The binder covers a patch of strands and loops on a peptidase C39-like domain-containing protein from Aeromonas, where aromatic and aliphatic side chains lie among polar groups. The effects on binding described here are estimated from computed structures, and neither has been checked by experiment.

Target sequence: MNIELIDGLGLDADGCLTNANGGAVHLRQGDLDGACGPYCVVMALLALNVLDSSSLPAMNRLDYRTRIGRLFREIERLHDPMVTQGTTIEQLEAMFAVYPNLATRTYADSPSAVLSQLSQALAGQHPVIVDVTSRKNDGLNHWTLAIGQSCQFIYLLDPAYELPVASCWNAVLSRRPQSNRYGYRYINPWINHDVEVNVMLEIFPR

Starting nanobody: DVQLVESGGGLVQPGGSLRLSCAASESIADAAFMAWYRQGPGEQRELVAVIFIGGSTNYADSVKGRFTISRDNAKNMVYLLMSNLRPEDTAVYYCNRNGEEPWGQGTQVTVSS

In silico complex, binder last:
Amino acid sequence: MNIELIDGLGLDADGCLTNANGGAVHLRQGDLDGACGPYCVVMALLALNVLDSSSLPAMNRLDYRTRIGRLFREIERLHDPMVTQGTTIEQLEAMFAVYPNLATRTYADSPSAVLSQLSQALAGQHPVIVDVTSRKNDGLNHWTLAIGQSCQFIYLLDPAYELPVASCWNAVLSRRPQSNRYGYRYINPWINHDVEVNVMLEIFPR
Amino acid sequence: DVQLVESGGGLVQPGGSLRLSCAASESIADAAFMAWYRQGPGEQRELVAVIFIGGSTNYADSVKGRFTISRDNAKNMVYLLMSNLRPEDTAVYYCNRNGEEPWGQGTQVTVSS
Repeated sequence: MNIELIDGLGLDADGCLTNANGGAVHLRQGDLDGACGPYCVVMALLALNVLDSSSLPAMNRLDYRTRIGRLFREIERLHDPMVTQGTTIEQLEAMFAVYPNLATRTYADSPSAVLSQLSQALAGQHPVIVDVTSRKNDGLNHWTLAIGQSCQFIYLLDPAYELPVASCWNAVLSRRPQSNRYGYRYINPWINHDVEVNVMLEIFPR
Repeated sequence: DVQLVESGGGLVQPGGSLRLSCAASESIADAAFMAWYRQGPGEQRELVAVIFIGGSTNYADSVKGRFTISRDNAKNMVYLLMSNLRPEDTAVYYCNRNGEEPWGQGTQVTVSS
């Protein structure tokens, strides 16, 4: 099995997933399900080595003269009204706009087109925020972060779940759904559902 | 469908050890994970141990340091080594691939003095 992660991601001596500067990359959201989008934004910035987890500010002491302070202000501004309703793709794009040396690319198309673009983005070393939607779960939309692939799987760093020690991912998208009416299957030890992936946001240096 | 057959359960005294085995009818090498779950009387099935395709493992807090999951891809076998067993470990133990149906019959572990 040849698993290809975004360059710079790997496990340190303690089994913690780190970026190229040795900073932790995974963030675990609280029980609020509407916050997964902002956590994916910060994890993407950590994966691109734009941020270091040791320098993340406390929310009550933001310095708006810095880019990280402005990012967290944007998250806070959007987070309060959108916690129970989730985060839109436009709001995710606005968060990344705080960083002018980064670009984003959005695909919202058929599942097969999104899968092709997702694989290409990961091959180009670009993290991708993807939605995961189950037709059977009313009202559930979930943002998660893709950081690698193999011929069978897209490897995810999902903010809704713990990241096991000595693992670089905590969930996968299988390219082989159980029913041919779906594009993918979302798999972790607690759930295994056929899902649609209809929207992706690729993040990359300009 | 992958058929999974659990074995190795039985009656054991507290502090004892057992080794559970899981034979898969098809290759497990490409499974995203293999895992052991357990279900006690009147309880919901809970995750006990997982081994991911990359080889990393994770355990429920209640069994950390006492249980070890492993796999042999060449034999299509998954194992659960259980040591220092406690009465609360009494359950039917199930092996599973990727969380997929069907589930096997399980193997009963009973820890009693």

Numbering is sequential along each chain and follows no antibody scheme. Every mutation is in the binder, and each step is compared with the parent, the best design so far.

## Step 1: position 58

Q: CDR2's Asn58 rests against target Pro164. Does p.Asn58Glu give better predicted affinity than the parent has?

A: No, poorer, so the parent stays. Glu58 still meets Pro164, but binder Ser56 loses target Ser167. The new charge may be repelled by nearby target Glu162.

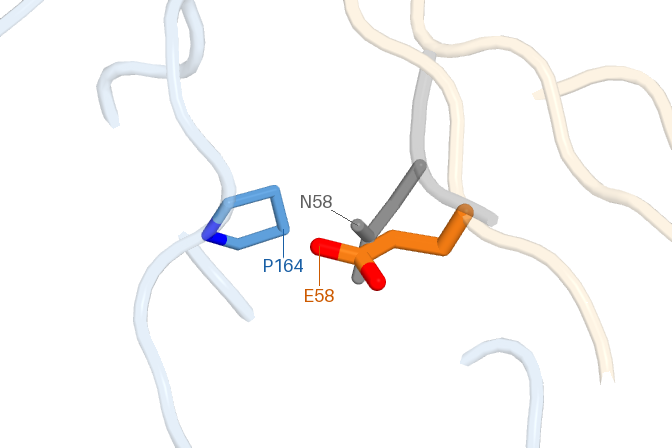
Close-up of p.Asn58Glu, with the old side chain gray, the new one orange and target Pro164 blue. These views use one predicted model apiece and draw its polar contacts as dashes; the discussion ignores those that don't recur across predictions.

## Step 2: position 99

Q: CDR3's Gly99 only grazes target Asn192. Is p.Gly99Asn bad news for predicted binding?

A: No, it is good news, and it is carried forward. Asn99 hydrogen-bonds to the target backbone at Asn188, Pro189 and Ile191, and takes over binder Asn98's backbone bond to Asn192. A side chain here probably engages a surface that glycine cannot reach.

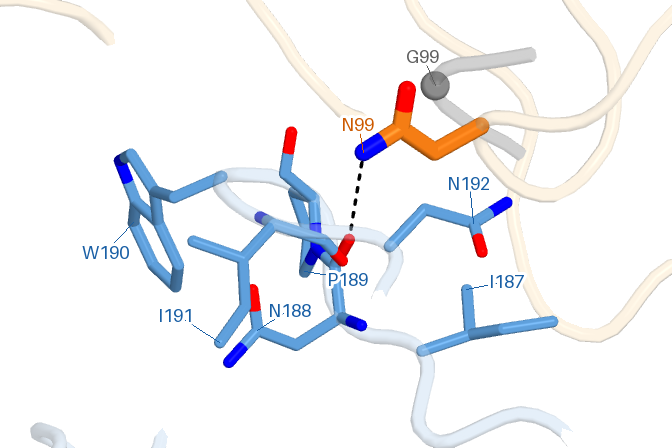
p.Gly99Asn beside target Ile187 through Asn192.

## Step 3: positions 53 and 56

Q: In CDR2, Ile53 contacts target Met1, Ile3 and Trp169, and Ser56 contacts target Ala166. What does p.Ile53Leu + p.Ser56Ala do to predicted affinity?

A: It raises it, and both mutations are kept. Leu53 retains only Ile3, while Ala56 touches target Ala166 and Ser167. These contacts do not clearly explain the gain, and neither mutation can be credited alone.

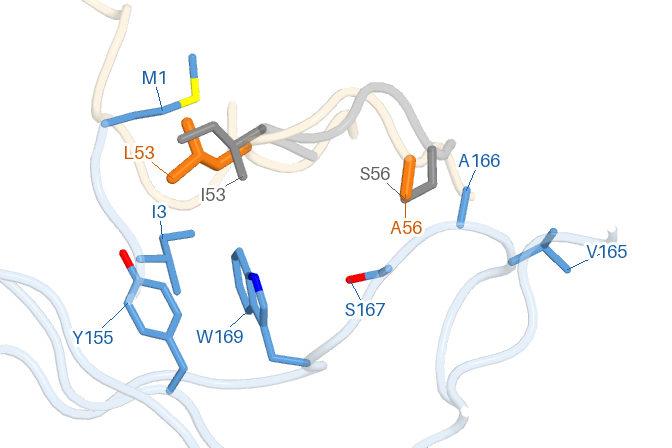
p.Ile53Leu + p.Ser56Ala with target Ile3, Ala166, Ser167 and Trp169.

## Step 4: positions 30 and 33

Q: In CDR1, Asp30 hydrogen-bonds to target Gln152, and Phe33 lies on target Ile187, Asn188 and Pro189. Does p.Asp30Glu + p.Phe33Tyr compromise modelled binding?

A: No, it roughly matches the parent, which stays. Tyr33 adds contact with target Trp169 and hydrogen bonds to the backbone of Asn170 and Ile187, while Glu30 loses the Gln152 bond. The effects may cancel, or both may be small.

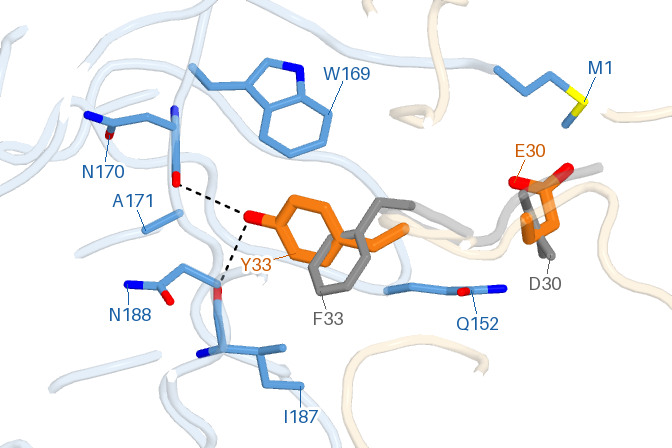
p.Asp30Glu + p.Phe33Tyr with target Gln152, Trp169, Asn170 and Ile187.

## Step 5: positions 56 and 99

Q: Ala56 touches target Ala166 and Ser167, while Asn99 bonds to target Asn188, Pro189 and Asn192. Where is p.Ala56Met + p.Asn99Lys predicted to land relative to the parent?

A: Far below it, and the pair is dropped. Met56 adds target Trp169, Lys99 trades its predecessor's contacts for target Trp190 and Ile191, and binder Val50 loses Pro189. Partly burying a charge could be costly, though Met56 may share the blame.

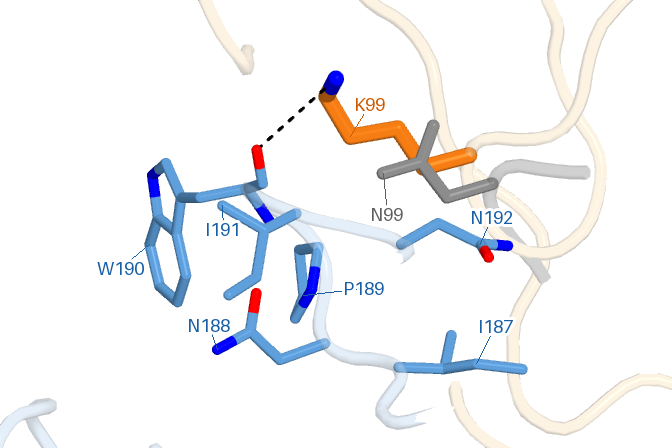
p.Asn99Lys beside target Ile187 through Asn192.

## Step 6: positions 53 and 99

Q: Leu53 touches target Ile3, and Asn99's side chain bonds to the target backbone at Asn188 and Pro189. Does p.Leu53Phe + p.Asn99Asp give better predicted affinity?

A: No, far poorer, so neither is kept. Phe53 adds target Trp169, but Asp99 holds only target Asn192. Aspartate cannot donate hydrogen bonds to backbone carbonyls, a plausible cause, although its effect is not isolated.

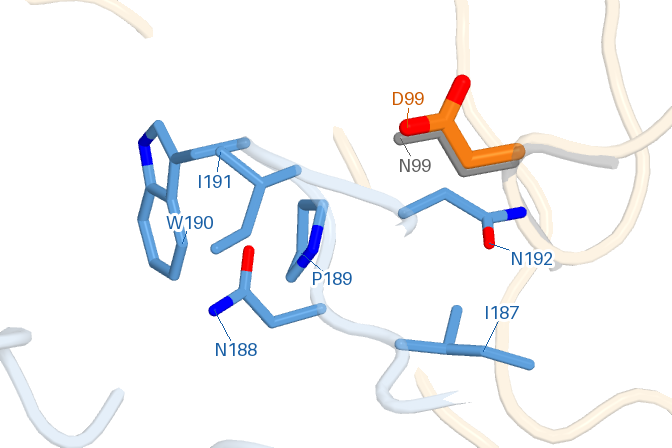
p.Asn99Asp beside target Ile187 through Asn192.

## Step 7: position 32

Q: CDR1's Ala32 nestles against target Phe153, Trp169 and Val172. Is p.Ala32Phe bad news for modelled binding?

A: Yes, and the parent stays. Phe32 exchanges Phe153 for target Ala171, while binder Phe52 loses Trp169 and binder Ala56 loses target Ser167. The ring seems too bulky to fit without disturbing CDR2.

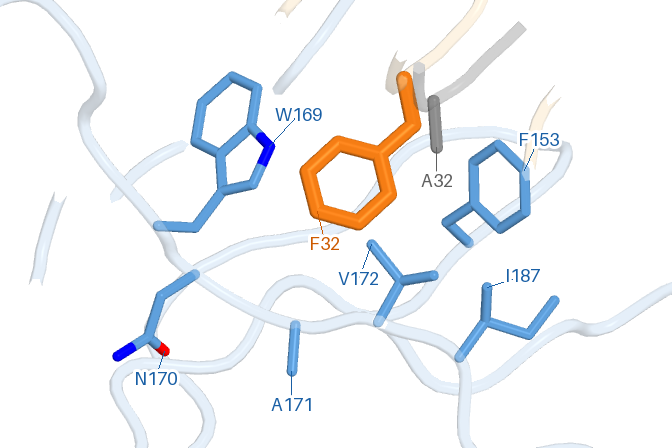
p.Ala32Phe with target Phe153, Trp169, Ala171 and Val172.

## Step 8: positions 52 and 56

Q: CDR2's Phe52 contacts target Pro164, Trp169, Asn170 and Pro189, and Ala56 contacts target Ala166 and Ser167. What does p.Phe52Trp + p.Ala56Ser do to predicted affinity?

A: It reduces it, and both are discarded. Trp52 finds no new partners, while Ser56 bonds to the backbone of target Val165 but loses Ser167. Extra bulk, or the cost of stripping water from a hydroxyl, may outweigh that bond.

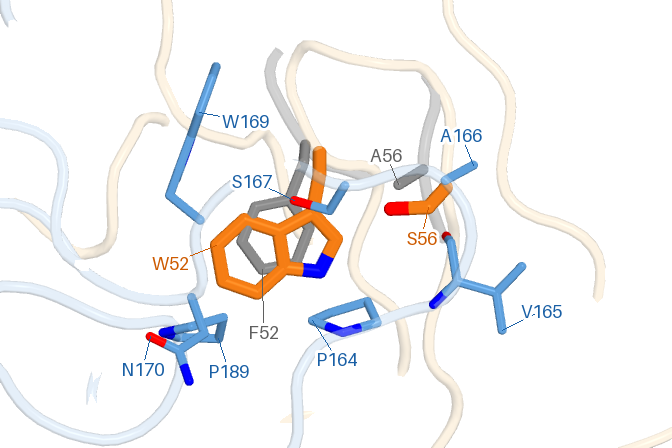
p.Phe52Trp + p.Ala56Ser with target Pro164, Val165, Ser167 and Trp169.

## Step 9: position 58

Q: Asn58 now just brushes target Pro164 and Trp190. Does p.Asn58Gln compromise predicted binding?

A: No, it about matches the parent, which is retained. Gln58 rests on Pro164. Glutamine is glutamate's size but neutral, suggesting that charge was the trouble in step 1.

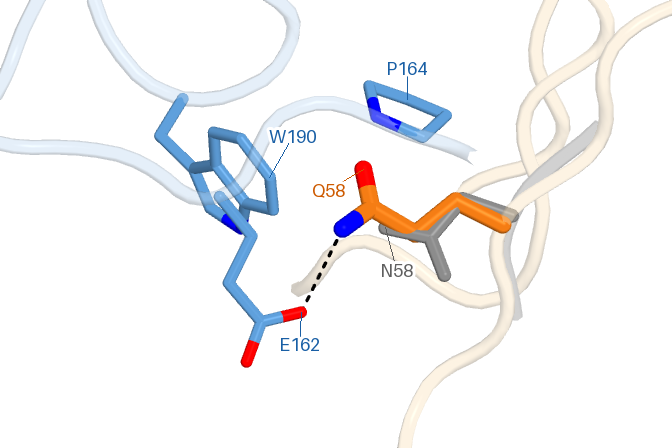
p.Asn58Gln with target Glu162, Pro164 and Trp190.

## Step 10: position 30

Q: Asp30 hydrogen-bonds to target Gln152. Where is p.Asp30Glu alone predicted to land?

A: On par with the parent, so it is not adopted. Glu30 only skims target Asn2, Gln152 and Phe153, while binder Glu100 gains a salt bridge to target Arg185. The Gln152 bond appears dispensable or readily offset, which suggests that Tyr33 in step 4 was also nearly neutral.

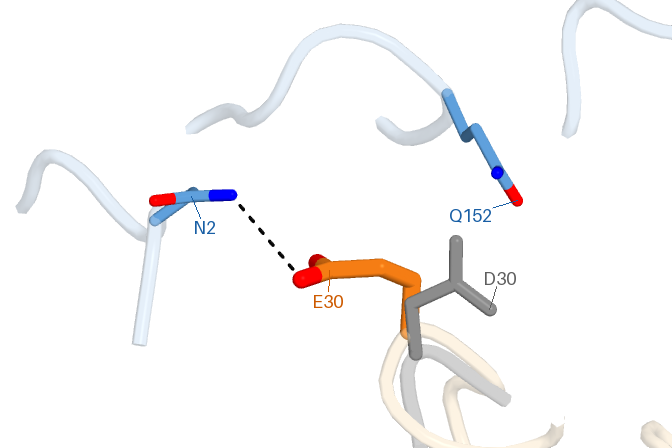
p.Asp30Glu with target Asn2 and Gln152.

## Step 11: positions 52 and 99

Q: Phe52 contacts target Pro164, Trp169, Asn170 and Pro189, and Asn99 bonds to target Asn188, Pro189 and Asn192. Does p.Phe52Leu + p.Asn99Met give better predicted affinity?

A: Yes, and this becomes the parent. Leu52 keeps Pro164 and Trp169, while Met99 lies across target Pro189, Trp190 and Ile191. Binder Phe33 and Asn98 pick up target Ala171 and Ile187, respectively, and binder Asn58 hydrogen-bonds to target Glu162. Nonpolar packing may more than replace Asn99's bonds, but the credit belongs to the pair.

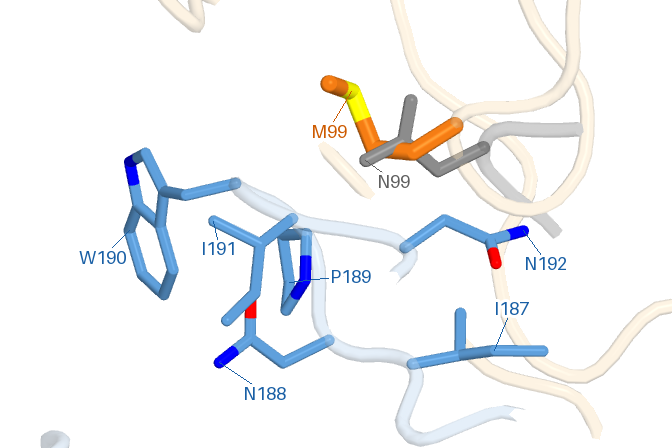
p.Asn99Met beside target Ile187 through Asn192.

## Step 12: position 98

Q: CDR3's Asn98 touches target Ile187 and bonds through its backbone to target Asn192. Is p.Asn98Phe bad news for predicted binding?

A: Yes, very bad, and it is dropped. Phe98 keeps both contacts and adds target Phe153, yet binder Phe33 loses target Ala171 and binder Asn58 loses its bond to target Glu162. The ring may wedge the interface out of position.

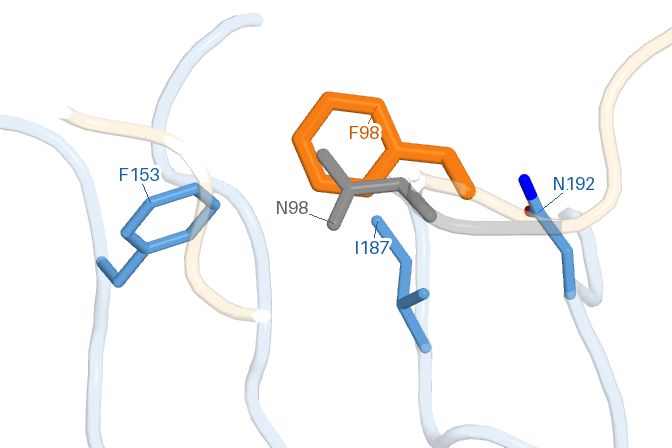
p.Asn98Phe with target Phe153, Ile187 and Asn192.

## Step 13: positions 33 and 52

Q: Phe33 spans target Trp169, Ala171 and Ile187 through Pro189, while Leu52 touches target Pro164 and Trp169. What does p.Phe33Pro + p.Leu52Tyr do to predicted affinity?

A: It reduces it sharply, so the parent stays. The binder cannot be placed reliably, leaving no contacts to interpret. Proline removes the aromatic ring and may distort CDR1, but Tyr52 could also contribute.

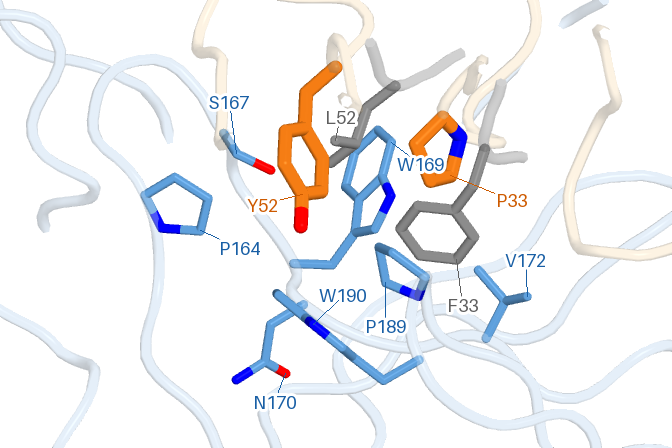
p.Phe33Pro + p.Leu52Tyr with target Pro164, Trp169 and Pro189.

## Step 14: position 33

Q: Phe33 still bridges target Trp169, Ala171 and Ile187 through Pro189. Does p.Phe33Trp compromise modelled binding?

A: Yes, severely, and it is rejected. Trp33 gains target Asn170 and Val172 but loses Trp169. Binder Val50, Leu52 and Asn58 also lose interactions with target Pro189, Pro164 and Glu162, respectively. The larger ring probably pushes CDR2 away.

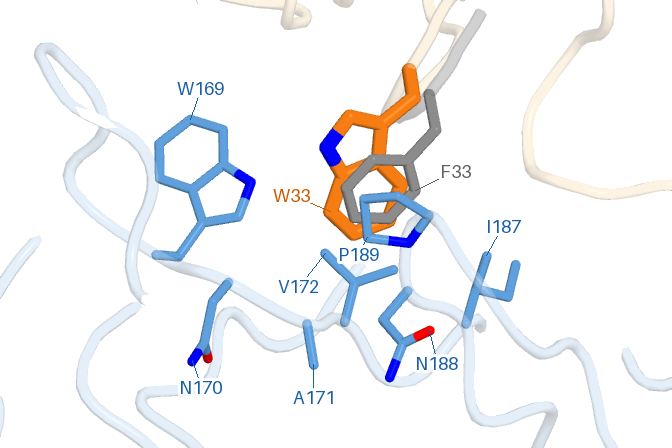
p.Phe33Trp with target Trp169 through Val172 and Ile187 through Pro189.

## Step 15: positions 32 and 99

Q: Ala32 touches target Phe153 and Val172, and Met99 covers target Pro189 through Ile191. Where is p.Ala32Trp + p.Met99His predicted to land?

A: Below the parent, which stays. Trp32 reaches target Trp169 through Val172, Ile187 and Asn188, and His99 bonds to the target backbone at Asn188, Pro189 and Ile191. However, the binder shifts, and its Phe33 loses target Ala171 and Ile187. Crowding at position 32 would fit step 7, though His99 may matter too.

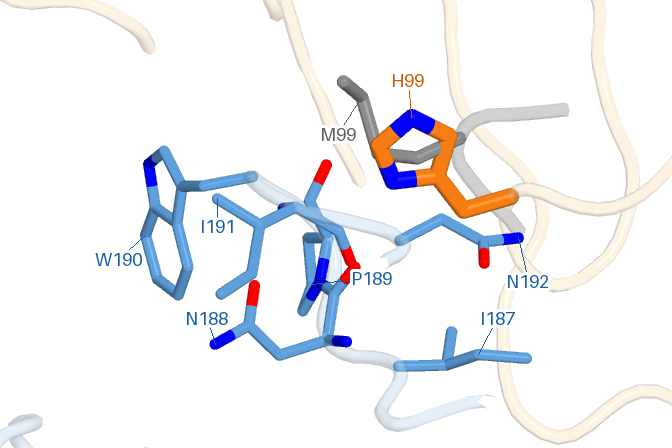
p.Met99His beside target Ile187 through Asn192.

## Step 16: positions 33 and 53

Q: Phe33 contacts target Trp169, Ala171 and Ile187 through Pro189, while Leu53 now leans on target Tyr155 and Trp169. Does p.Phe33Asn + p.Leu53Asn give better predicted affinity?

A: No, far poorer, and neither is kept. Asn33 bonds to the backbone of target Asn188 and retains Pro189, while Asn53 makes only glancing contacts. Small amides probably cannot replace the lost hydrophobic packing.

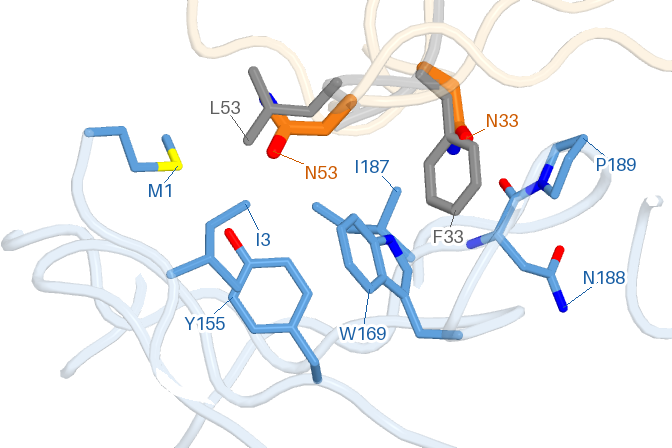
p.Phe33Asn + p.Leu53Asn with target Tyr155, Trp169, Asn188 and Pro189.

## What the predictions favor

The best design comes from step 11 and carries p.Phe52Leu + p.Ile53Leu + p.Ser56Ala + p.Gly99Met. Its interface is confidently modelled, and it is predicted to bind far better than the starting nanobody.

Final sequence: DVQLVESGGGLVQPGGSLRLSCAASESIADAAFMAWYRQGPGEQRELVAVILLGGATNYADSVKGRFTISRDNAKNMVYLLMSNLRPEDTAVYYCNRNMEEPWGQGTQVTVSS

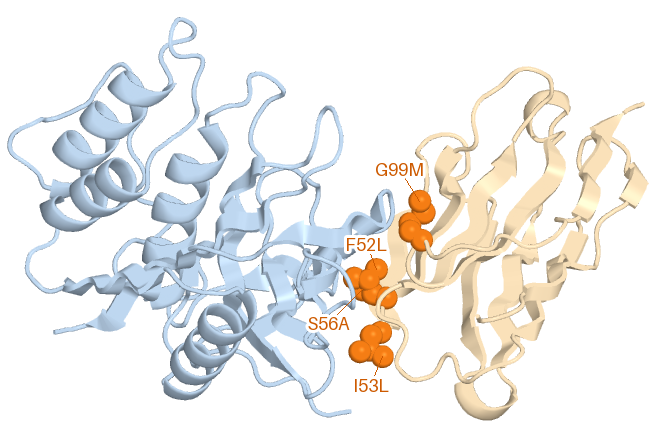
The final complex, with the target pale blue, the binder pale orange and the changed side chains as orange spheres.

The predictions favor well-fitted nonpolar side chains over target Trp169 and Ile187 through Ile191. Binder position 33 suits phenylalanine and appears to tolerate tyrosine. Position 99 does well with a neutral side chain, either asparagine bonding to the target backbone or, better when paired with Leu52, methionine. The binder's Leu53 and small Ala32 and Ala56 complete the packing, with framework Tyr37 and Leu47 holding target Pro189.

They disfavor bulky rings at binder positions 32 and 98, tryptophan at 33 and glutamate at 58. On the evidence of paired mutations only, they also discourage charge at 99 and losing the aromatic ring at 33. Added contacts are of little use when they come at the expense of the surrounding fit.